# Designing a minibinder for an Algoriphagus receiver domain

An exposed β-strand edge offers backbone hydrogen bonds, but a binder must reach them while accommodating the side chains on either side. On this target, a response regulator receiver domain-containing protein from Algoriphagus, the strand lay between helices that mixed charged groups with hydrophobic patches. All structures and binding effects described here were computed, not measured.

Target sequence: MLEVTCFLIDDDLDDRESFEIGLKKVPIPIKYSSAQNGLEALDFLSSLNDKPQFIFLDLNMPILSGKECLPQIRQLAGYEKVPVIIYSTSSYKADIEDCQRLGATHFFTKAHSIKTLTETLTQLLSGEKLPFVLNSTNQ

Starting 78-residue binder: QSLRSIYREALEAAKRGLSISYTYFDADGGQIVYATANPNGNVYFLEYSDDDDDDDDDDDNLTIEEFLRRRRRRRRRQ

Modelled complex:
Amino acid sequence: MLEVTCFLIDDDLDDRESFEIGLKKVPIPIKYSSAQNGLEALDFLSSLNDKPQFIFLDLNMPILSGKECLPQIRQLAGYEKVPVIIYSTSSYKADIEDCQRLGATHFFTKAHSIKTLTETLTQLLSGEKLPFVLNSTNQ
Amino acid sequence: QSLRSIYREALEAAKRGLSISYTYFDADGGQIVYATANPNGNVYFLEYSDDDDDDDDDDDNLTIEEFLRRRRRRRRRQ
Repeated sequence: MLEVTCFLIDDDLDDRESFEIGLKKVPIPIKYSSAQNGLEALDFLSSLNDKPQFIFLDLNMPILSGKECLPQIRQLAGYEKVPVIIYSTSSYKADIEDCQRLGATHFFTKAHSIKTLTETLTQLLSGEKLPFVLNSTNQ
Repeated sequence: QSLRSIYREALEAAKRGLSISYTYFDADGGQIVYATANPNGNVYFLEYSDDDDDDDDDDDNLTIEEFLRRRRRRRRRQ
């Protein structure tokens, strides 16, 4: 089974830990790395020979927000088509539209349960074709 | 295979003064490696199964807030 490489950019320790637990339950081998701010993340990503297959990016971060970080990721050589998933508590329509315009691959509103998190991650990381907005409440 | 890339990446991140955390999970959810590169240039490596998570089927119904509260209490006792 081929492993999947995931990189999370999120300043909140609790969010990084809950994301890790969600990944633990995905039935795929996973290499998971994380950075706690956008500037360190950009430096790290620029140094990699083997780029992550999925980048998850929080919006509300100090110093460099997710909306500021995303276009800079897209300007790094070799990251033009790497999936970048926004991973945020926000479900605000303007944020979703802004992130899609800035080049995000998906917008994943943070789940309220480990089960929902794991189910969504399993679908995404297994290569399922999914809509732009993940974990959304349908009307 | 991925263990060597984690060691190499963690060492490079530490040389650059970055704070990067790494974890590797096998397909069964076993955690094989945990590594942290720290801004002070140190890298810490742990190869183990994380039994302290106690991640059984009953935990699937917890909210993320409830899960994190349990984990913070366990860390404080240690």

In the starting model, the binder's first strand paired with target Ile30, Tyr32 and Ser34. Its first helix lay against target Lys31, Asp43 and Ser47, while its second reached Asp14, Glu17 and the region around His112. Each mutant was made from, and compared with, the best design so far, called the template.

## 1. Ser19Lys/Phe25Tyr/Asp26Glu

Once Ser19Lys/Phe25Tyr/Asp26Glu was introduced, the predicted interaction was severely undermined, and no reliable pose emerged. In the template, the binder's loop residue Ser19 made a backbone hydrogen bond to target Glu40. Strand residue Phe25 paired with target Ile30 and rested against Glu20, Leu23 and Lys24, while Asp26 only grazed Ile28 and Pro29. The added hydroxyl or either longer side chain could have been responsible.

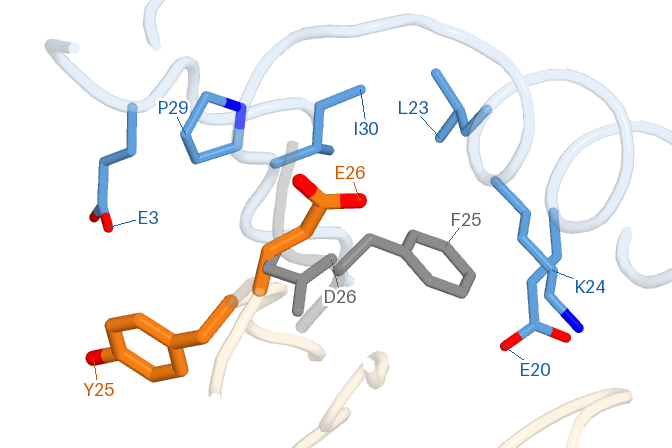
Phe25Tyr and Asp26Glu are overlaid on the template's pose near target Glu20, Lys24 and Pro29, with old side chains gray, new ones orange and target residues blue. In every panel, a dashed line is a polar contact in that particular model; the discussion ignores those that don't recur across predictions.

## 2. Ile64Arg/Arg72His

Carrying Ile64Arg/Arg72His, the binder was predicted to bind about as before, and the template was retained. In its second helix, Ile64 had lain against target His112, Ser113 and Ile114, with a backbone hydrogen bond to His112, and Arg72 had formed a salt bridge with target Asp14. Neither replacement kept a persistent contact, suggesting that these interactions contributed little in this template.

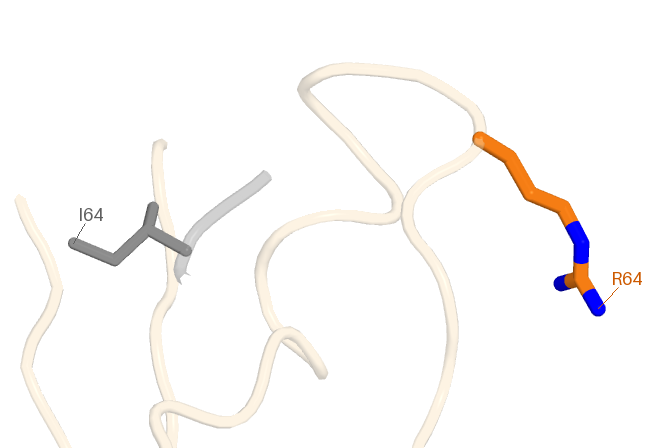
Ile64Arg is shown with the old binder overlaid on the new pose and no target residue near enough to draw.

## 3. Glu9Asp/Asp26Tyr/Ile64His

Glu9Asp/Asp26Tyr/Ile64His rendered the binder less potent in the prediction and left its placement uncertain. Glu9, in the first helix, had formed a salt bridge with target Lys31 and touched Leu48; aspartate keeps the charge but has less reach. Since binder position 64 had tolerated arginine, the shortened acid or the bulky ring at loop position 26 seemed likelier causes.

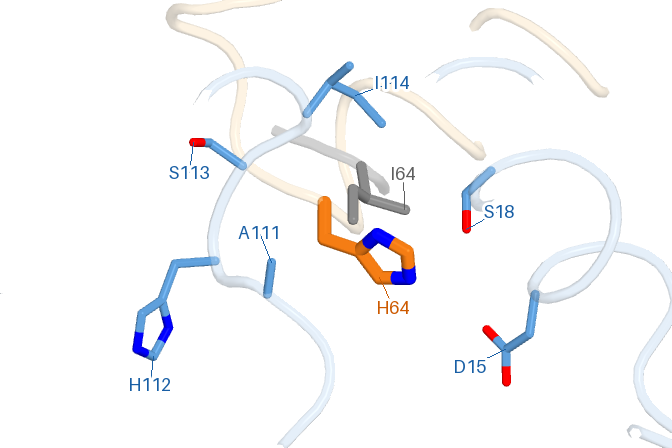
Ile64His is shown beside target Ser18, His112, Ser113 and Ile114.

## 4. Gln31Leu/Phe67Tyr

The sequence containing Gln31Leu/Phe67Tyr was predicted to bind much more tightly and became the template. In the binder's second helix, Phe67 had contacted target Ile21, whereas Tyr67 also reached Ile114. Tyrosine keeps an aromatic face for such aliphatic side chains while adding a polar tip. Binder Leu62 also gained a backbone hydrogen bond with target Ile114, and Arg71 a salt bridge with target Glu20.

Binder loop position 31 had no lasting target contact before or after. Leucine there might nevertheless have influenced the fold, so tyrosine could not take sole credit.

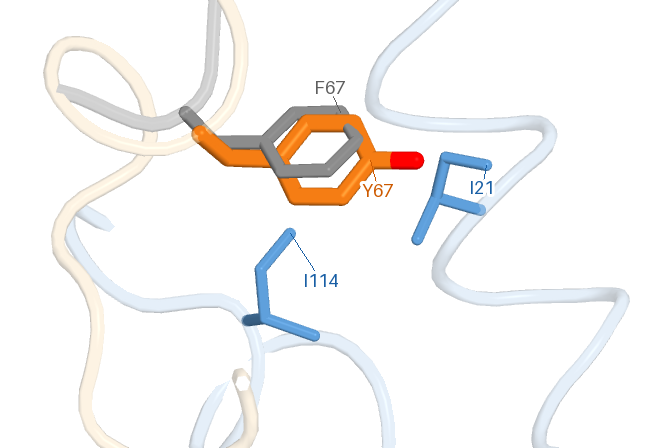
Phe67Tyr is shown with target Ile21 and Ile114.

## 5. Ser21Gln/Ala27Tyr

The modeled complex suggested that Ser21Gln/Ala27Tyr greatly loosened binding. Binder Gln21 preserved the strand's backbone bond with target Ser34. In the loop, Tyr27 added target Pro27 to alanine's contacts with Ile28 and Pro29. However, the hydrogen bonds from binder Tyr24 to target Glu3 and from binder Leu62 to target Ile114 disappeared. The larger side chains may have gained local contact by shifting the binder.

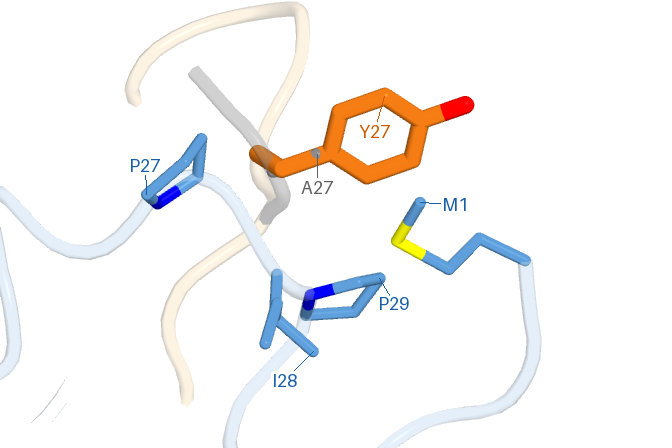
Ala27Tyr is shown beside target Pro27, Ile28 and Pro29.

## 6. Ser21Glu/Asp60Ala/Thr63Pro

With Ser21Glu/Asp60Ala/Thr63Pro in place, the computed interaction was much weaker. Binder position 21 again kept its backbone bond. In the loop before the second helix, Ala60 bonded to the backbone of target Ile114 as well as Lys115, but gave up aspartate's salt bridge with Lys25. Pro63 only brushed target His112, and the neighboring Leu62 lost its bond to Ile114. The missing charge and proline's rigid backbone were both plausible causes.

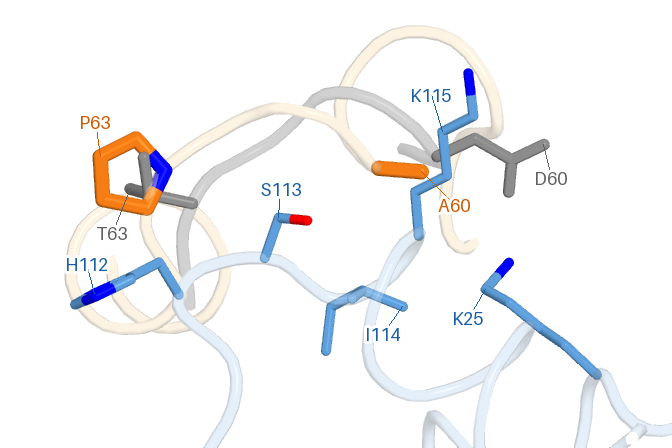
Asp60Ala and Thr63Pro are shown with target Lys25 and His112 through Lys115.

## 7. Ala27Gly/Asp59Glu/Asn61Glu

Ala27Gly/Asp59Glu/Asn61Glu made the binder far less potent in the model. Without its methyl group, binder residue 27 merely skimmed target Ile28 and Pro29, and glycine may also have made the loop more flexible. Binder loop positions 59 and 61 had little or no target contact in either form, although the nearby bond from Leu62 to target Ile114 was lost.

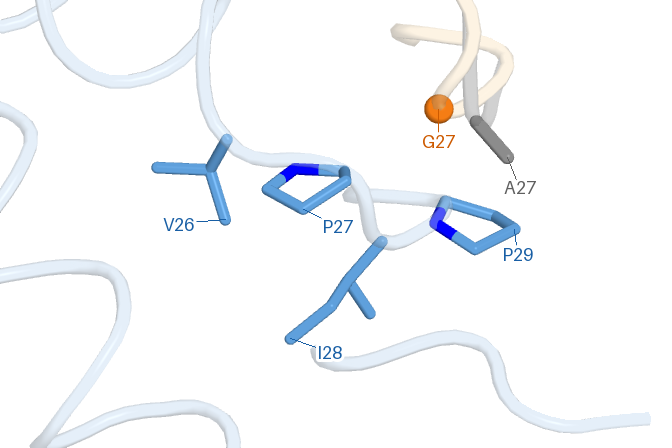
Ala27Gly is shown with target Val26, Pro27, Ile28 and Pro29.

## 8. Asp26Tyr/Arg71Lys

The mutant containing Asp26Tyr/Arg71Lys was expected to bind far more loosely and could not be placed reliably. Arg71, in the binder's second helix, had paired with target Glu20. Lysine retains the charge but lacks the guanidinium group's broad hydrogen-bonding edge. Tyrosine at binder position 26 had also appeared in mutant 3, so either substitution remained suspect.

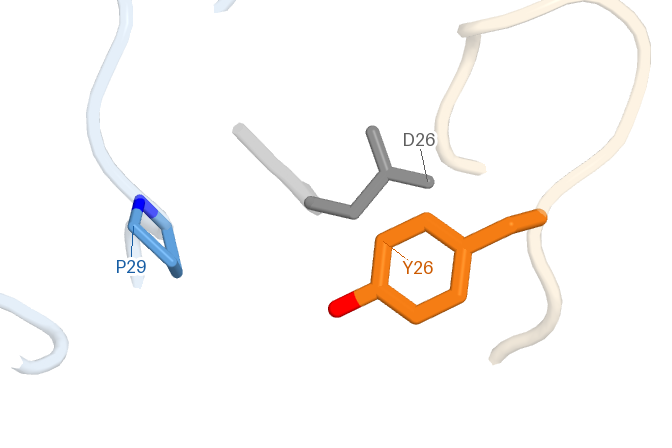
Asp26Tyr is overlaid on the template's pose near target Pro29.

## 9. Ala27Ile/Asn61Asp

Modeling indicated that Ala27Ile/Asn61Asp loosened binding sharply. Binder Ile27 touched target Pro29 but no longer Ile28, and Asp61 made no stable contact. The binder also lost its links from Tyr24 to target Glu3, Asp60 to Lys25, and Leu62 to Ile114. Larger and smaller replacements for Ala27 had now fared poorly, suggesting a snug fit for a methyl group, though none was tested alone.

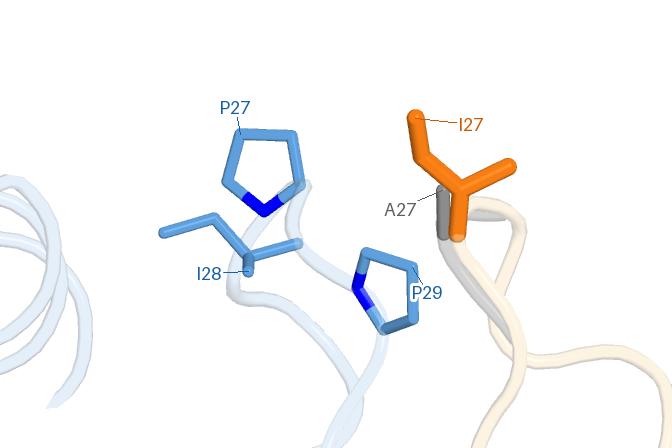
Ala27Ile is shown beside target Pro27, Ile28 and Pro29.

## 10. Asp26Glu/Asp57Asn

Once Asp26Glu/Asp57Asn was made, the predicted interaction deteriorated badly, with no well-defined pose. In the template, binder Asp26 scarcely reached the target, and loop residue Asp57 had no consistent contact, so contacts did not explain the result. Aspartate often stabilizes turns by bonding to nearby backbone amides, a possible role for Asp26 that neither glutamate nor tyrosine would readily fill.

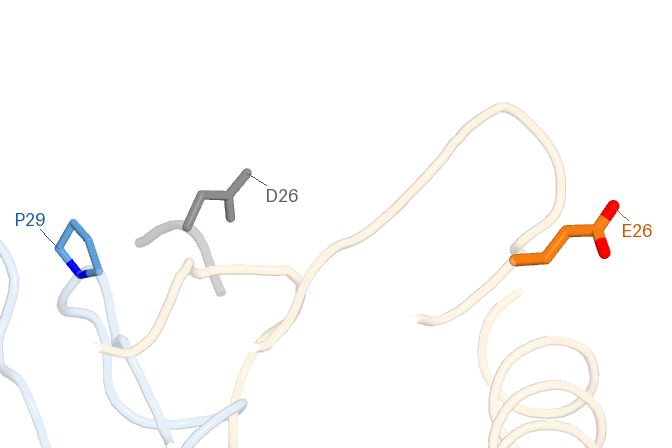
Asp26Glu is overlaid on the template's pose beside target Pro29.

## 11. Ala13Leu/Tyr24Asp

Bearing Ala13Leu/Tyr24Asp, the binder was predicted to bind much less readily, and its position became uncertain. Ala13, in the first helix, had sat against target Phe44, where leucine might not fit. Strand residue Tyr24 had covered target Ile30 and Lys31 and hydrogen-bonded to Glu3. Aspartate removed that aromatic surface, favors strands poorly, and could have been repelled by Glu3.

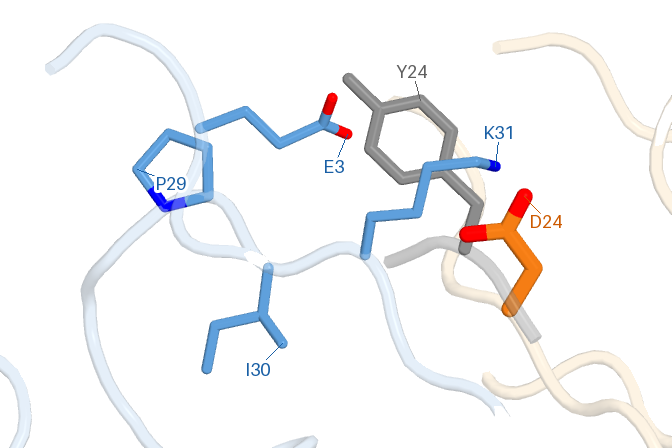
Tyr24Asp is shown with target Glu3, Pro29, Ile30 and Lys31.

## 12. Arg16His/Ser21Ala/Arg75His

Arg16His/Ser21Ala/Arg75His left the binder far less potent by prediction, without a dependable pose. Arg16 and Arg75, one in each binder helix, had formed salt bridges with target Asp43 and Glu17, respectively. Histidine, shorter and mostly neutral, would substitute poorly. Alanine could in principle keep the backbone bond to target Ser34, but every mutant that replaced binder Ser21 had fared badly, so a role for its hydroxyl remained possible.

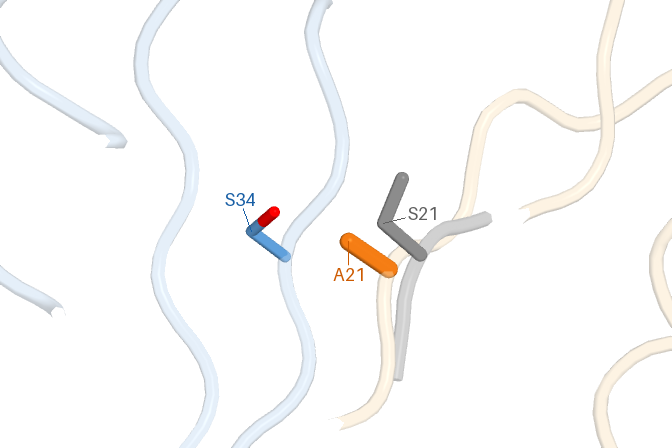
Ser21Ala is shown opposite target Ser34.

## 13. Ser2Ile/Tyr22Ile/Thr23Ser

The sequence containing Ser2Ile/Tyr22Ile/Thr23Ser bound more tightly in the prediction and became the template. In the binder's first helix, Ile2 exchanged a hydrogen bond to target Glu3 for packing against it. On the strand, Ile22 contacted target Lys31, whereas tyrosine had contacted Ser33 and Phe44. Ser23 kept the backbone bond with target Tyr32 but gave up threonine's packing there.

Binder Phe25 now reached Tyr32 and binder Tyr24 reached target Pro29, although Tyr24's hydrogen bond to Glu3 and Arg71's salt bridge with Glu20 were lost. Isoleucine favors strands and suits lysine's aliphatic stem, so the sheet may have seated better, but no substitution was isolated.

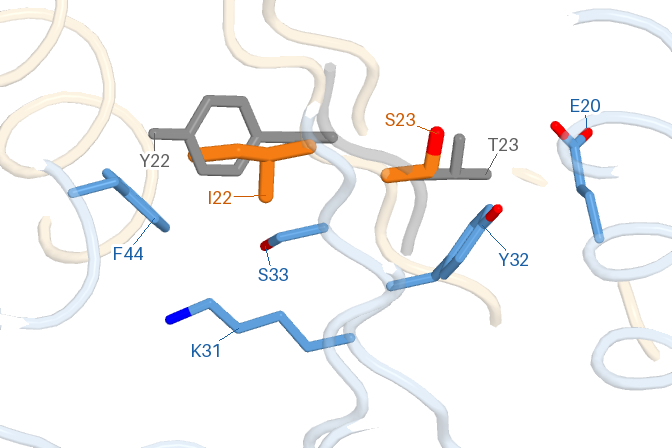
Thr23Ser and Tyr22Ile are shown with target Glu20, Lys31, Tyr32, Ser33 and Phe44.

## 14. Ile22Asn/Gly29Glu

The modeled complex pointed to much looser binding with Ile22Asn/Gly29Glu. Binder Asn22 gained a hydrogen bond to target Ser33 in place of packing on Lys31. Binder Tyr24 also lost its packing on target Glu3 and Lys31, and Ala27 on Ile28. The new polar bond probably could not replace that hydrophobic contact, although losing the binder's loop glycine, which had only grazed target Lys24, might also have strained the backbone.

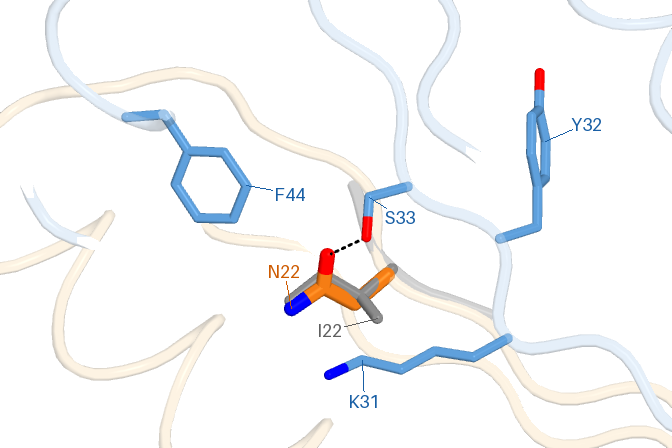
Ile22Asn is shown with target Lys31, Tyr32, Ser33 and Phe44.

## 15. Glu12Asp/Asp28Arg/Leu62Ile

With Glu12Asp/Asp28Arg/Leu62Ile, the predicted interaction was essentially preserved, and the template stayed. Binder helix position 12 lost a marginal contact with target Ser47, and loop position 28 remained barely in reach of target Lys24 despite the charge reversal. Binder Ile62 made a backbone bond to target Ile114, which Leu62 only brushed in this template. Meanwhile, Tyr24 lost target Pro29 and Phe25 lost Tyr32, so gains and losses may have canceled.

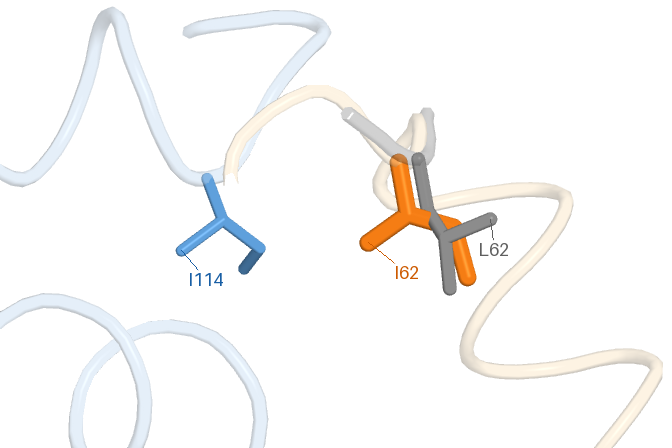
Leu62Ile is shown beside target Ile114.

## 16. Asp26Glu/Leu62Asn/Leu68Val

Asp26Glu/Leu62Asn/Leu68Val rendered the binder far less potent in the calculation, with no trustworthy pose. Asparagine made binder loop position 62 polar near target Ile114. Leu68 had rested against target Asp14, and valine is both shorter and less suited to a helix. Either could have contributed, but the loss of a pose matched every other mutant that replaced binder Asp26.

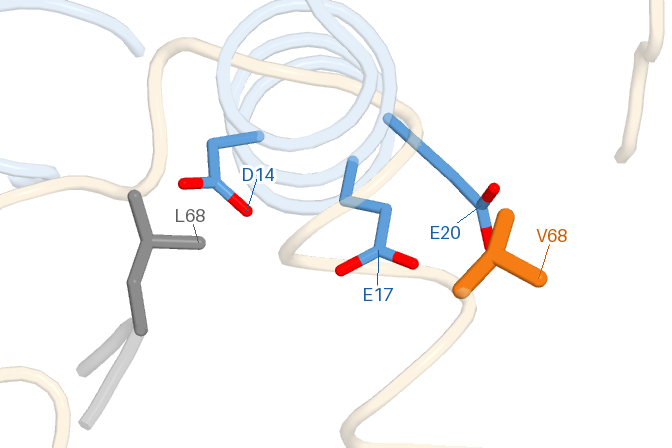
Leu68Val is overlaid on the template's pose near target Asp14, Glu17 and Glu20.

## The final design and the target's preferences

The best design was mutant 13, which carried Ser2Ile/Tyr22Ile/Thr23Ser/Gln31Leu/Phe67Tyr. It had a confidently modeled interface and was predicted to bind far better than the start.

Final sequence: QILRSIYREALEAAKRGLSISISYFDADGGLIVYATANPNGNVYFLEYSDDDDDDDDDDDNLTIEEYLRRRRRRRRRQ

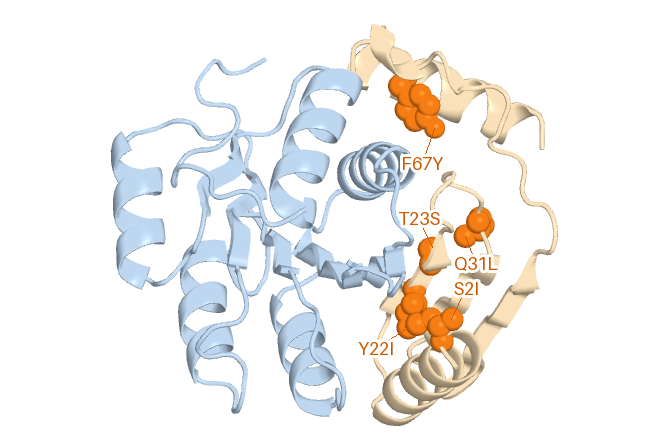
The whole final complex is shown with the target pale blue, the binder pale orange and the side chains that differ from the start as orange spheres.

The predictions favored a binder strand whose positions 21, 23 and 25 paired with target Ser34, Tyr32 and Ile30. The preferred side chains were serine at 21 and 23, isoleucine at 22, and aromatics at 24 and 25. Binder Ala13, Leu18 and Ile20 covered target Phe44, Ala27 fitted against Ile28 and Pro29, and Tyr67 spanned Ile21 and Ile114.

Around this core, the models favored complementary charges: binder Glu9, Asp54 and Asp60 opposite target Lys31, Lys24 and Lys25, with Arg16 opposite Asp43, and Arg71 and Arg75 opposite Glu17. Binder positions 12, 28, 64 and 72 appeared more tolerant.

Although substitutions were always tested in combination, the predictions argued against shortening Arg16, Arg71 or Arg75, placing small polar residues at binder positions 22 or 24, and resizing Ala27. They most consistently disfavored replacing binder Asp26, even though it scarcely touched the target.